The target was a two-component response regulator from Alphaproteobacteria, annotated as OmpR family/HydG; the sequence used may represent a single domain.

Target sequence: MTRRILIVEDETILMMVVAMAFEDHGFEVVTAPNGRRGLEAARTASIDAIVTDYMMPGLDGLEMLQALREEGVNTPAIMITAIPQDQLGLQGKPPFDRYMTKPYDEEQLVTTVKTMLDG

Starting binder sequence: MSREEKIELVRKLIKILIRKIKKGNPKSEKYIRRFARFLRKNFSKKDVYIFVMEQNNPESIKLFRQFLKAQ

In silico complex, binder last:
């Protein structure tokens, strides 16, 4: 059974690096260039995990995940940010299951997603 | 993203794509085309030539040929 990852990333070259890393590890990958396209993909495709950047123009990663949780979509999600977790200022339960700070390497990201899905 | 950070990602992606070309991975063709379009929109022909030649790898010529074909 092949797990499908949604990657929401507005920087095309970074999205390609990350997508290829997941594909090398046996995942199927769906990409979205912004939060709105990510929201649409998460609603209509069979997605096993979401990898999203936080800071994107328009609908950002946090807003996208919040919208999904409000709709009852609980797909495991990792959010990527330059901001340390304790400085996010979130109230209550965050809409993501894991977060990762920049800079990161894509192998570290794949490993984190594997633990999120297997644990 | 700074221009320097973008250049470092370009260099990294070239190395990744060279490995995929050597392995004959069929999914590499879609990434090669997308990357070629990205390079054409963001970098001069001279810059791209330098990126390709610094790899010291004949497989990188395929990437340069795709860049020349990109619209």
């Amino acid at each position: 059974m092949t797990r499908r990852i949604l990657i929401v990333e507005d920087e095309t070259i970074l999205m390609m690096v990350v997508a290829m890393a997941f594909e090398d590890h046996g995942f199927e990958v769906v990409t979205a260039p912004n939060g709105r396209r990510g929201l649409e993909a998460a609603r209509t495709a069979s997605i096993d995990a979401i990898v999203t950047d936080y800071m994107m123009p328009g609908l950002d990663g946090l807003e996208m995940l919040q919208a999904l949780r409000e709709e009852g979509v609980n797909t495991p999600a990792i959010m990527i940010t330059a901001i340390p977790q304790d400085q996010l200022g979130l109230q209550g339960k965050p809409p993501f299951d894991r977060y990762m700070t920049k800079p990161y390497d894509e192998e570290q990201l794949v490993t984190t997603v594997k633990t999120m899905l297997d644990g | 993203m700074s221009r320097e950070e973008k250049i470092e990602l370009v260099r990294k992606l070239i190395k990744i794509l060279i490995r995929k070309i050597k392995k004959g991975n069929p999914k590499s063709e879609k990434y090669i085309r997308r990357f070629a379009r990205f390079l054409r929109k963001n970098f001069s022909k001279k810059d791209v030539y330098i990126f390709v030649m610094e790899q010291n790898n004949p497989e990188s010529i395929k990437l340069f040929r795709q860049f020349l074909k990109a619209q």

The site lay mainly along the target helix running from Thr12 to Asp24, which presented hydrophobic side chains, including Ile13, Leu14, Met16, Val17 and Met20. Acidic target residues bordered this patch: Glu11 at one end, Glu23 and Asp24 at the other, and Asp105 and Glu106 alongside. The 71-residue minibinder met it chiefly with its first two helices.

All structures were computed, and effects on binding were estimated from those models rather than measured. Each design was made from, and compared with, the best binder so far, called the template.

## Design 1: positions 10 and 38

The binder received serine in place of Val10 in helix 1 and glutamine in place of Phe38 in helix 2. Both original residues rested against target Ile13. The pair was predicted to diminish binding, and no reliable binding arrangement emerged. Two polar groups probably covered Ile13 poorly, although their separate effects were unknown.

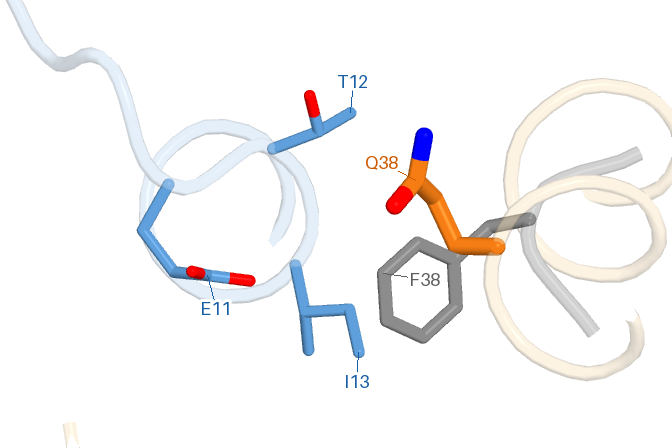
Glutamine (orange) in place of binder Phe38 (gray), with target Glu11, Thr12 and Ile13 in blue. Here and below, any dashes link polar atoms that lie close in one sampled model; the discussion ignores those that don't recur across predictions.

## Design 2: positions 1 and 9

This design had glutamine in place of Met1, a loop residue touching target Glu11, and isoleucine in place of Leu9, which met target Ile13 and Leu14 from helix 1. Predicted binding diminished, and the binder could not be placed with confidence. Isoleucine branches nearer the backbone than leucine and may have fitted less well, but its effect was not isolated.

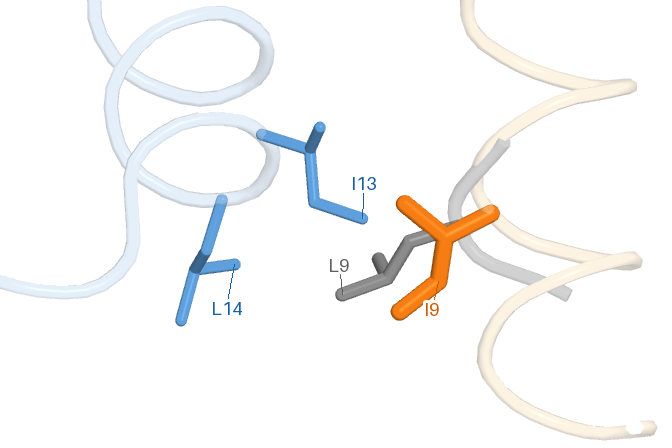
Isoleucine in place of binder Leu9, with target Ile13 and Leu14.

## Design 3: positions 10 and 12

Alanine in place of Val10 accompanied arginine in place of Lys12. The valine had contacted target Ile13, and the lysine had formed a salt bridge with target Glu106. Together they were predicted to diminish binding greatly, leaving no dependable model of the complex. Since arginine kept the charge, its different shape or reduced coverage of Ile13 may have been responsible.

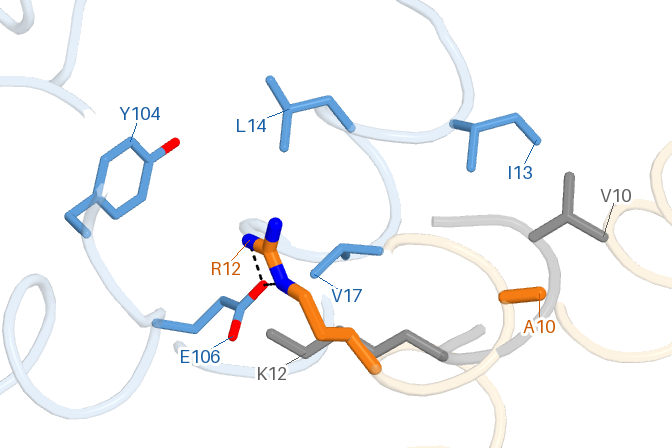
Arginine in place of binder Lys12 and alanine in place of Val10, with target Ile13, Leu14, Val17, Tyr104 and Glu106.

## Design 4: position 1

Asparagine was tried in place of Met1, which lay against target Glu11. Predicted binding was essentially unchanged, and the starting binder remained the template. Asparagine only grazed Glu11, while binder Arg34 gained contact with target Met16. The terminal methionine therefore seemed dispensable.

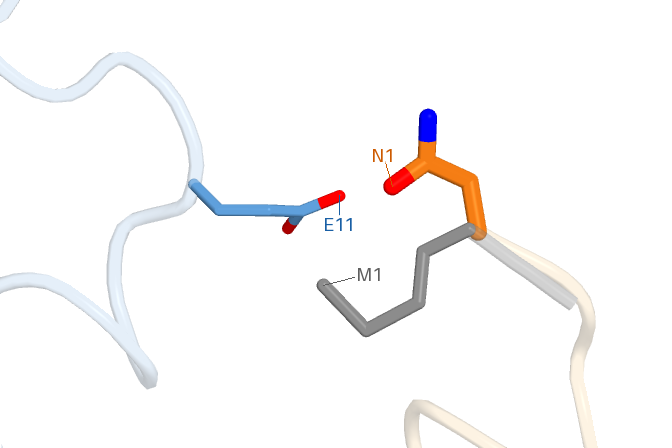
Asparagine in place of binder Met1, with target Glu11.

## Design 5: position 27

Helix 2 received tyrosine in place of Lys27, which had only brushed target Glu23. The substitution was predicted to diminish binding. Tyrosine was equally marginal to Glu23, so direct contacts did not explain the result; losing a positive charge near an acidic surface may have mattered.

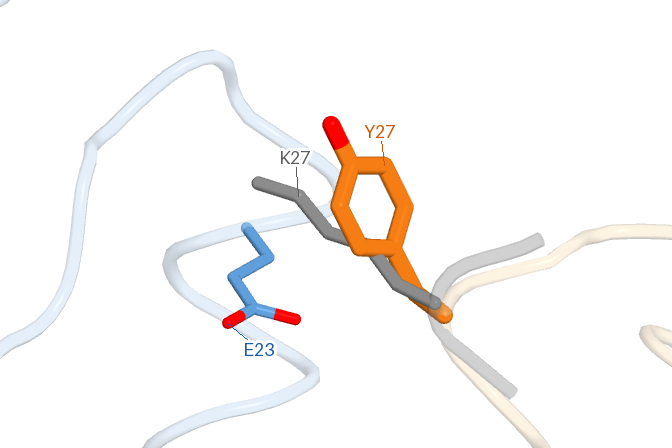
Tyrosine in place of binder Lys27, with target Glu23.

## Design 6: positions 12 and 34

Glutamate in place of Lys12, the partner of target Glu106, was combined with asparagine in place of Arg34, which skimmed target Met15, Met16 and Thr31 from helix 2. Modelled binding diminished sharply, with no trustworthy placement of the binder. Repulsion between the new glutamate and Glu106 was a plausible cause, though asparagine could have contributed.

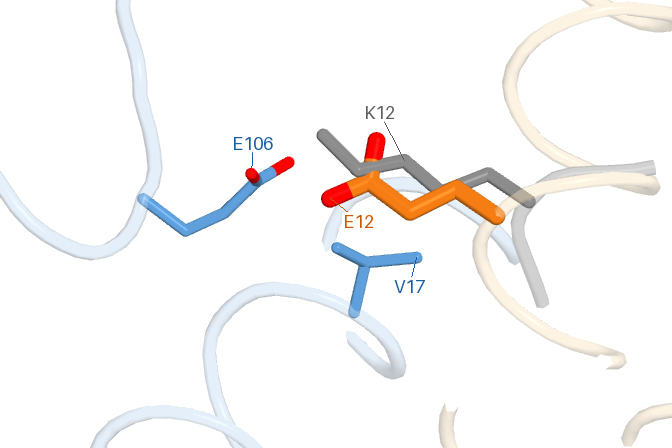
Glutamate in place of binder Lys12, with target Val17 and Glu106.

## Design 7: positions 13 and 38

This design carried alanine in place of Leu13 and tyrosine in place of Phe38. From helix 1, the leucine had contacted target Ile13, Met16, Val17 and Met20, while the phenylalanine met target Ile13. The pair was predicted to boost binding, and the design became the template.

Alanine scarcely reached the target, whereas tyrosine spread across target Thr12, Ile13 and Met16. Binder Lys12 gained contact with target Val17, and binder Tyr31 lost contact with target Met16. A smaller central residue may have eased the fit while tyrosine extended the edge, but this comparison could not separate them.

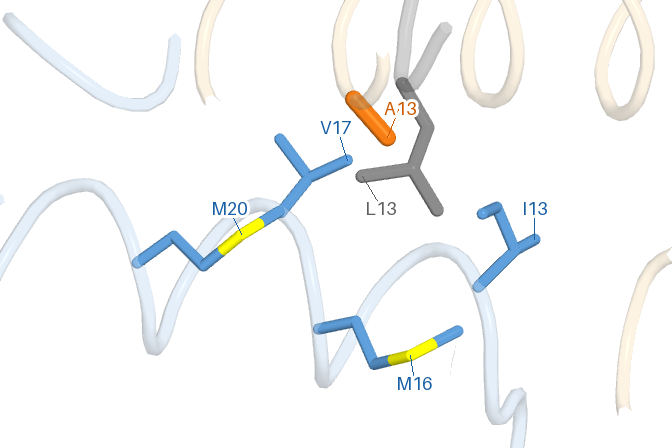
Alanine in place of binder Leu13, with target Ile13, Met16, Val17 and Met20.

## Design 8: positions 1 and 13

Glycine was introduced in place of Met1, now touching target Glu11 and Leu14, and tryptophan in place of Ala13, which grazed target Ile13, Val17 and Met20. Binding was predicted to diminish severely, and the complex could not be modelled reliably. The large indole probably crowded the middle of the interface, although glycine's share was unknown.

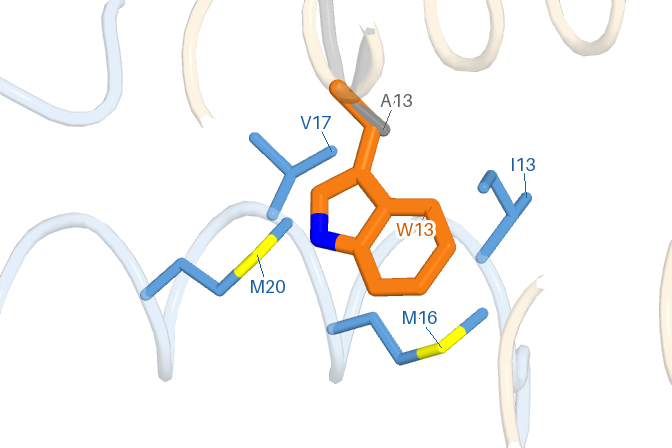
Tryptophan in place of binder Ala13, overlaid on the template's pose, with target Ile13, Met16, Val17 and Met20.

## Design 9: position 34

The sole substitution was lysine in place of Arg34, which leaned on target Met16 in this template. Predicted binding hardly moved, and lysine was not adopted. It kept the Met16 contact, suggesting that the hydrocarbon stem of either side chain served similarly.

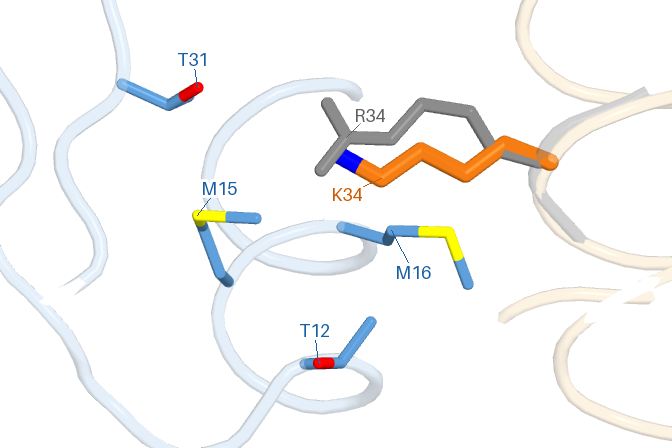
Lysine in place of binder Arg34, with target Thr12, Met15, Met16 and Thr31.

## Design 10: position 31

Helix 2 received tryptophan in place of Tyr31, which lay against target Ala19, Met20 and Glu23 and hydrogen-bonded to Glu23. A boost in binding was predicted, making this the new template. Tryptophan preserved those interactions and also reached target Met16. Its larger ring system probably covered more of the hydrophobic patch while still offering a hydrogen-bond donor.

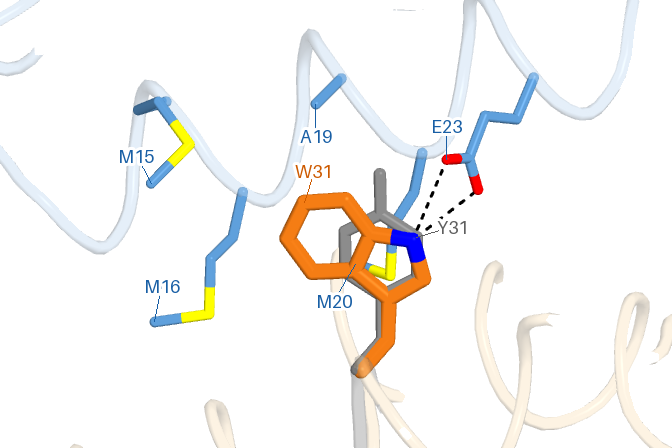
Tryptophan in place of binder Tyr31, with target Met15, Met16, Ala19, Met20 and Glu23.

## Design 11: position 13

Leucine in place of Ala13 restored the starting residue where alanine had only lightly touched target Ile13, Val17 and Met20. This was predicted to diminish binding.

Leucine pressed against those residues and target Met16, but other interactions disappeared: packing of binder Leu9 on target Val17, packing of binder Lys12 on target Glu106, and a salt bridge from binder Arg19 to target Asp24. This isolated comparison favored alanine, probably because central bulk kept neighboring side chains from settling onto the target.

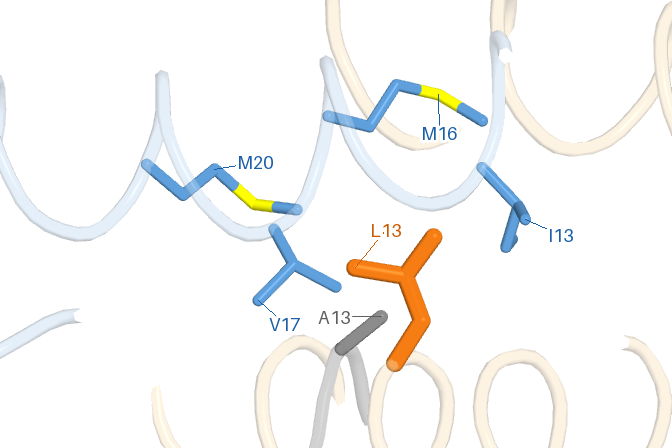
Leucine in place of binder Ala13, with target Ile13, Met16, Val17 and Met20.

## Design 12: positions 17 and 20

Helix 1 took glutamine in place of Leu17 and tyrosine in place of Lys20. Both original residues touched target Met20; the lysine also hydrogen-bonded to its backbone and formed salt bridges with target Glu23 and Asp24. Computed binding diminished.

Both new residues still met Met20, and tyrosine hydrogen-bonded to the backbone there and at Asp24. Binder Lys23 gained a salt bridge to target Asp24, but binder Tyr38 lost target Met16. The new interactions apparently did not offset losing the original salt bridges, making position 17 polar, or both.

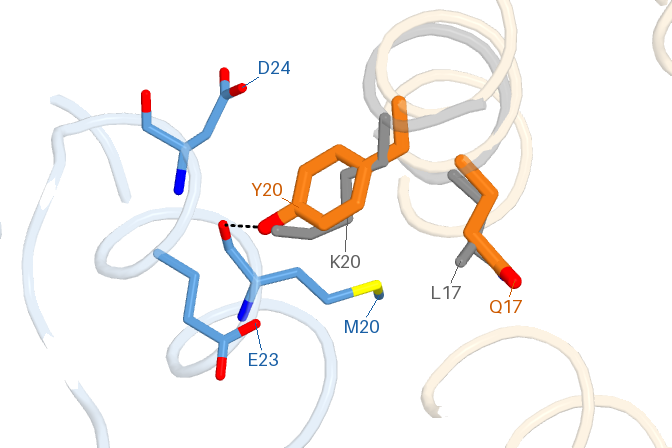
Tyrosine in place of binder Lys20 and glutamine in place of Leu17, with target Met20, Glu23 and Asp24.

## Design 13: position 19

Tyrosine was tried in place of Arg19, which formed a salt bridge from helix 1 to target Asp24. Binding was predicted to stay about level, so the template was kept. Tyrosine made only glancing contact with Asp24, and binder Leu9 lost target Val17. This peripheral salt bridge seemed to contribute little.

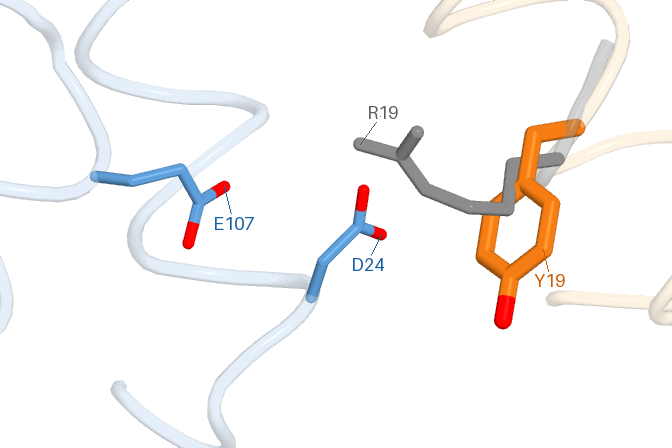
Tyrosine in place of binder Arg19, with target Asp24 and Glu107.

## Design 14: positions 34 and 38

This design paired tyrosine in place of Arg34, which skimmed target Met15, Met16 and Thr31, with isoleucine in place of Tyr38, which covered target Thr12, Ile13 and Met16. The prediction was for diminished binding.

The new tyrosine engaged Met15 and Met16, but isoleucine reached only Thr12 and Ile13. Among other shifts, binder Leu9, Val10 and Arg19 lost interactions with target Val17, Ile13 and Asp24, respectively. Either substitution may have disturbed the seating of helix 1.

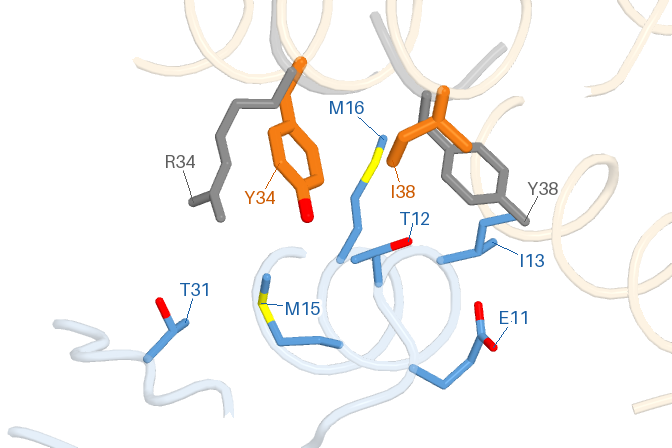
Isoleucine in place of binder Tyr38 and tyrosine in place of Arg34, with target Glu11, Thr12, Ile13, Met15, Met16 and Thr31.

## Design 15: positions 9 and 27

Valine in place of Leu9, which contacted target Ile13, Leu14 and Val17, came with arginine in place of Lys27, which brushed target Glu23. The combination was predicted to diminish binding. Arginine gained a salt bridge with Glu23, but valine fell short of Val17 and binder Tyr38 lost target Met16. The lost hydrophobic packing may have outweighed the added ion pair.

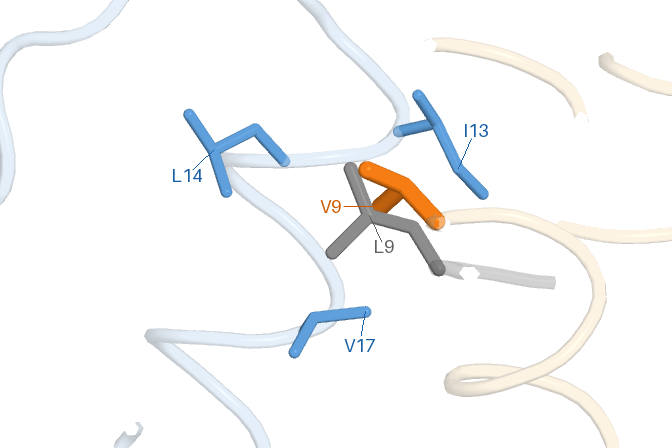
Valine in place of binder Leu9, with target Ile13, Leu14 and Val17.

## Design 16: position 16

Helix 1 received phenylalanine in place of Ile16, which rested on target Val17 and Met20. No appreciable change in binding was predicted, and isoleucine stayed. The ring kept both contacts and added target Ala21, Asp24 and Glu106. The extra surface was largely acidic and perhaps offered little to a nonpolar ring.

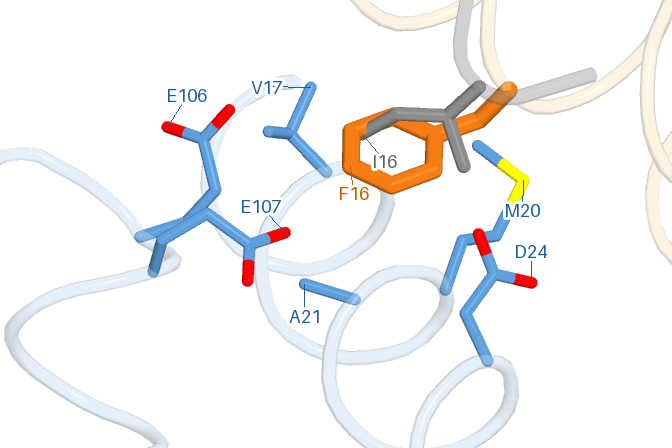
Phenylalanine in place of binder Ile16, with target Val17, Met20, Ala21, Asp24, Glu106 and Glu107.

## Design 17: positions 34 and 63

Methionine in place of Arg34 was combined with isoleucine in place of Leu63. The arginine had grazed target Met15, Met16 and Thr31; the leucine, in helix 4, had no consistent target contact. The pair was predicted to boost binding, and both entered the template.

Methionine settled against target Met16, while isoleucine likewise made no lasting contact. A flexible, uncharged side chain plausibly suited this hydrophobic surface, though an indirect effect from helix 4 could not be excluded.

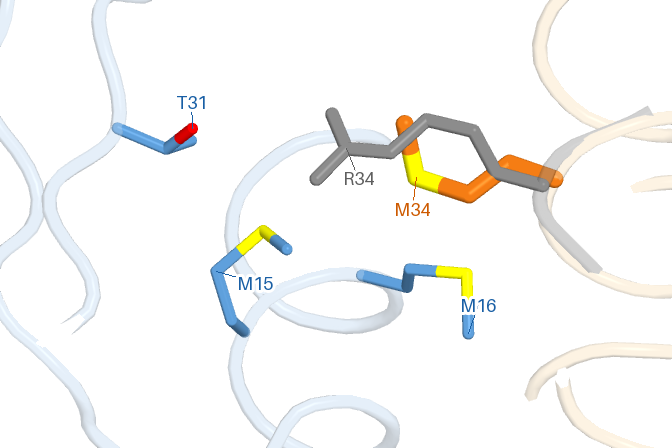
Methionine in place of binder Arg34, with target Met15, Met16 and Thr31.

## Design 18: positions 13 and 34

The binder received aspartate in place of Ala13, which lightly touched target Ile13, Val17 and Met20, and glutamine in place of Met34, which lay on target Met16. Predicted binding diminished steeply, and no reliable arrangement was found. Burying a charge among hydrophobic residues was the likeliest penalty, possibly compounded by the polar glutamine.

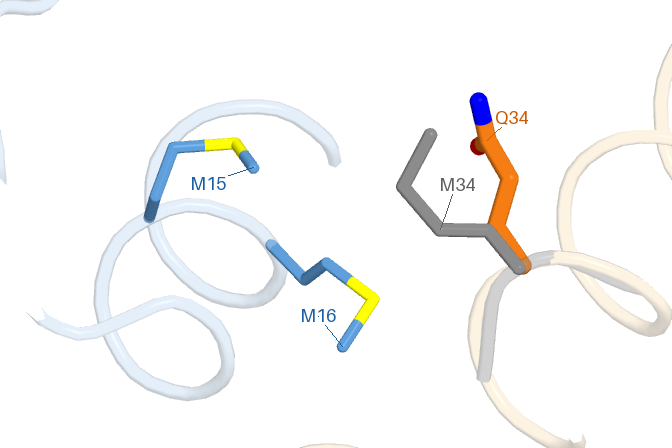
Glutamine in place of binder Met34, overlaid on the template's pose, with target Met15 and Met16.

## Design 19: positions 12 and 38

This design had tyrosine in place of Lys12, which touched target Val17 and formed a salt bridge with target Glu106, and valine in place of Tyr38, which covered target Thr12, Ile13 and Met16. Binding was predicted to diminish greatly.

The new tyrosine kept the lysine's packing without its salt bridge. Valine missed Met16, and binder Val10 and Phe35 both lost target Ile13. Lost charge pairing and thinner hydrophobic coverage may both have contributed.

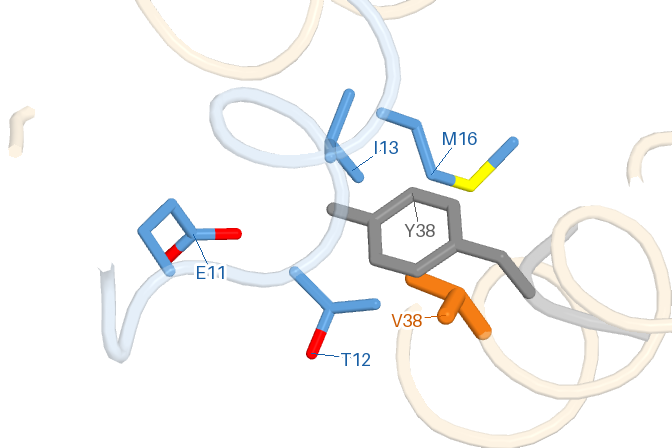
Valine in place of binder Tyr38, with target Glu11, Thr12, Ile13 and Met16.

## The resulting binder

Design 17 was the best overall, with a confidently modelled interface and a large predicted boost in binding over the start. It carried alanine in place of Leu13, tryptophan in place of Tyr31, methionine in place of Arg34, tyrosine in place of Phe38 and isoleucine in place of Leu63.

Final binder sequence: MSREEKIELVRKAIKILIRKIKKGNPKSEKWIRMFARYLRKNFSKKDVYIFVMEQNNPESIKIFRQFLKAQ

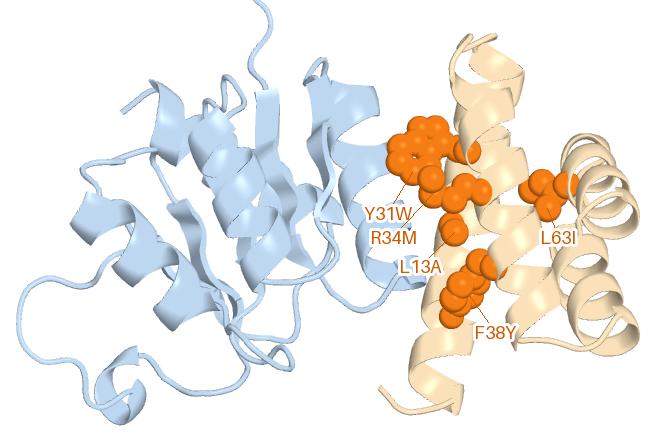
The final complex, with the target pale blue, the binder pale orange and side chains differing from the start as orange spheres.

The predictions favored a binder that covered the target's hydrophobic helix with two of its own. On binder helix 1, Leu9 and Val10 covered the area around target Ile13, while binder Ile16 and Leu17 met target Met20, with a small alanine preferred between them at position 13. On binder helix 2, Trp31, Met34, Phe35 and Tyr38 surrounded target Met16 with aromatic or flexible nonpolar side chains. Of the retained substitutions, only Ala13 and Trp31 were supported by isolated comparisons. At the acidic rim, positive charge appeared favorable: binder Lys12 paired with target Glu106, binder Lys20 with target Glu23 and Asp24, and binder Lys30 with target Glu23.

Binder positions 1, 16 and 19 tolerated the single substitutions tried. The predictions disfavored added bulk at position 13 and tyrosine at 27. Less certainly, because the substitutions came in pairs, they argued against charge at 13, polar side chains at 10 and 17, amides at 34, isoleucine or valine at 9, replacing Lys12 or Lys20, and giving up the aromatic ring at 38.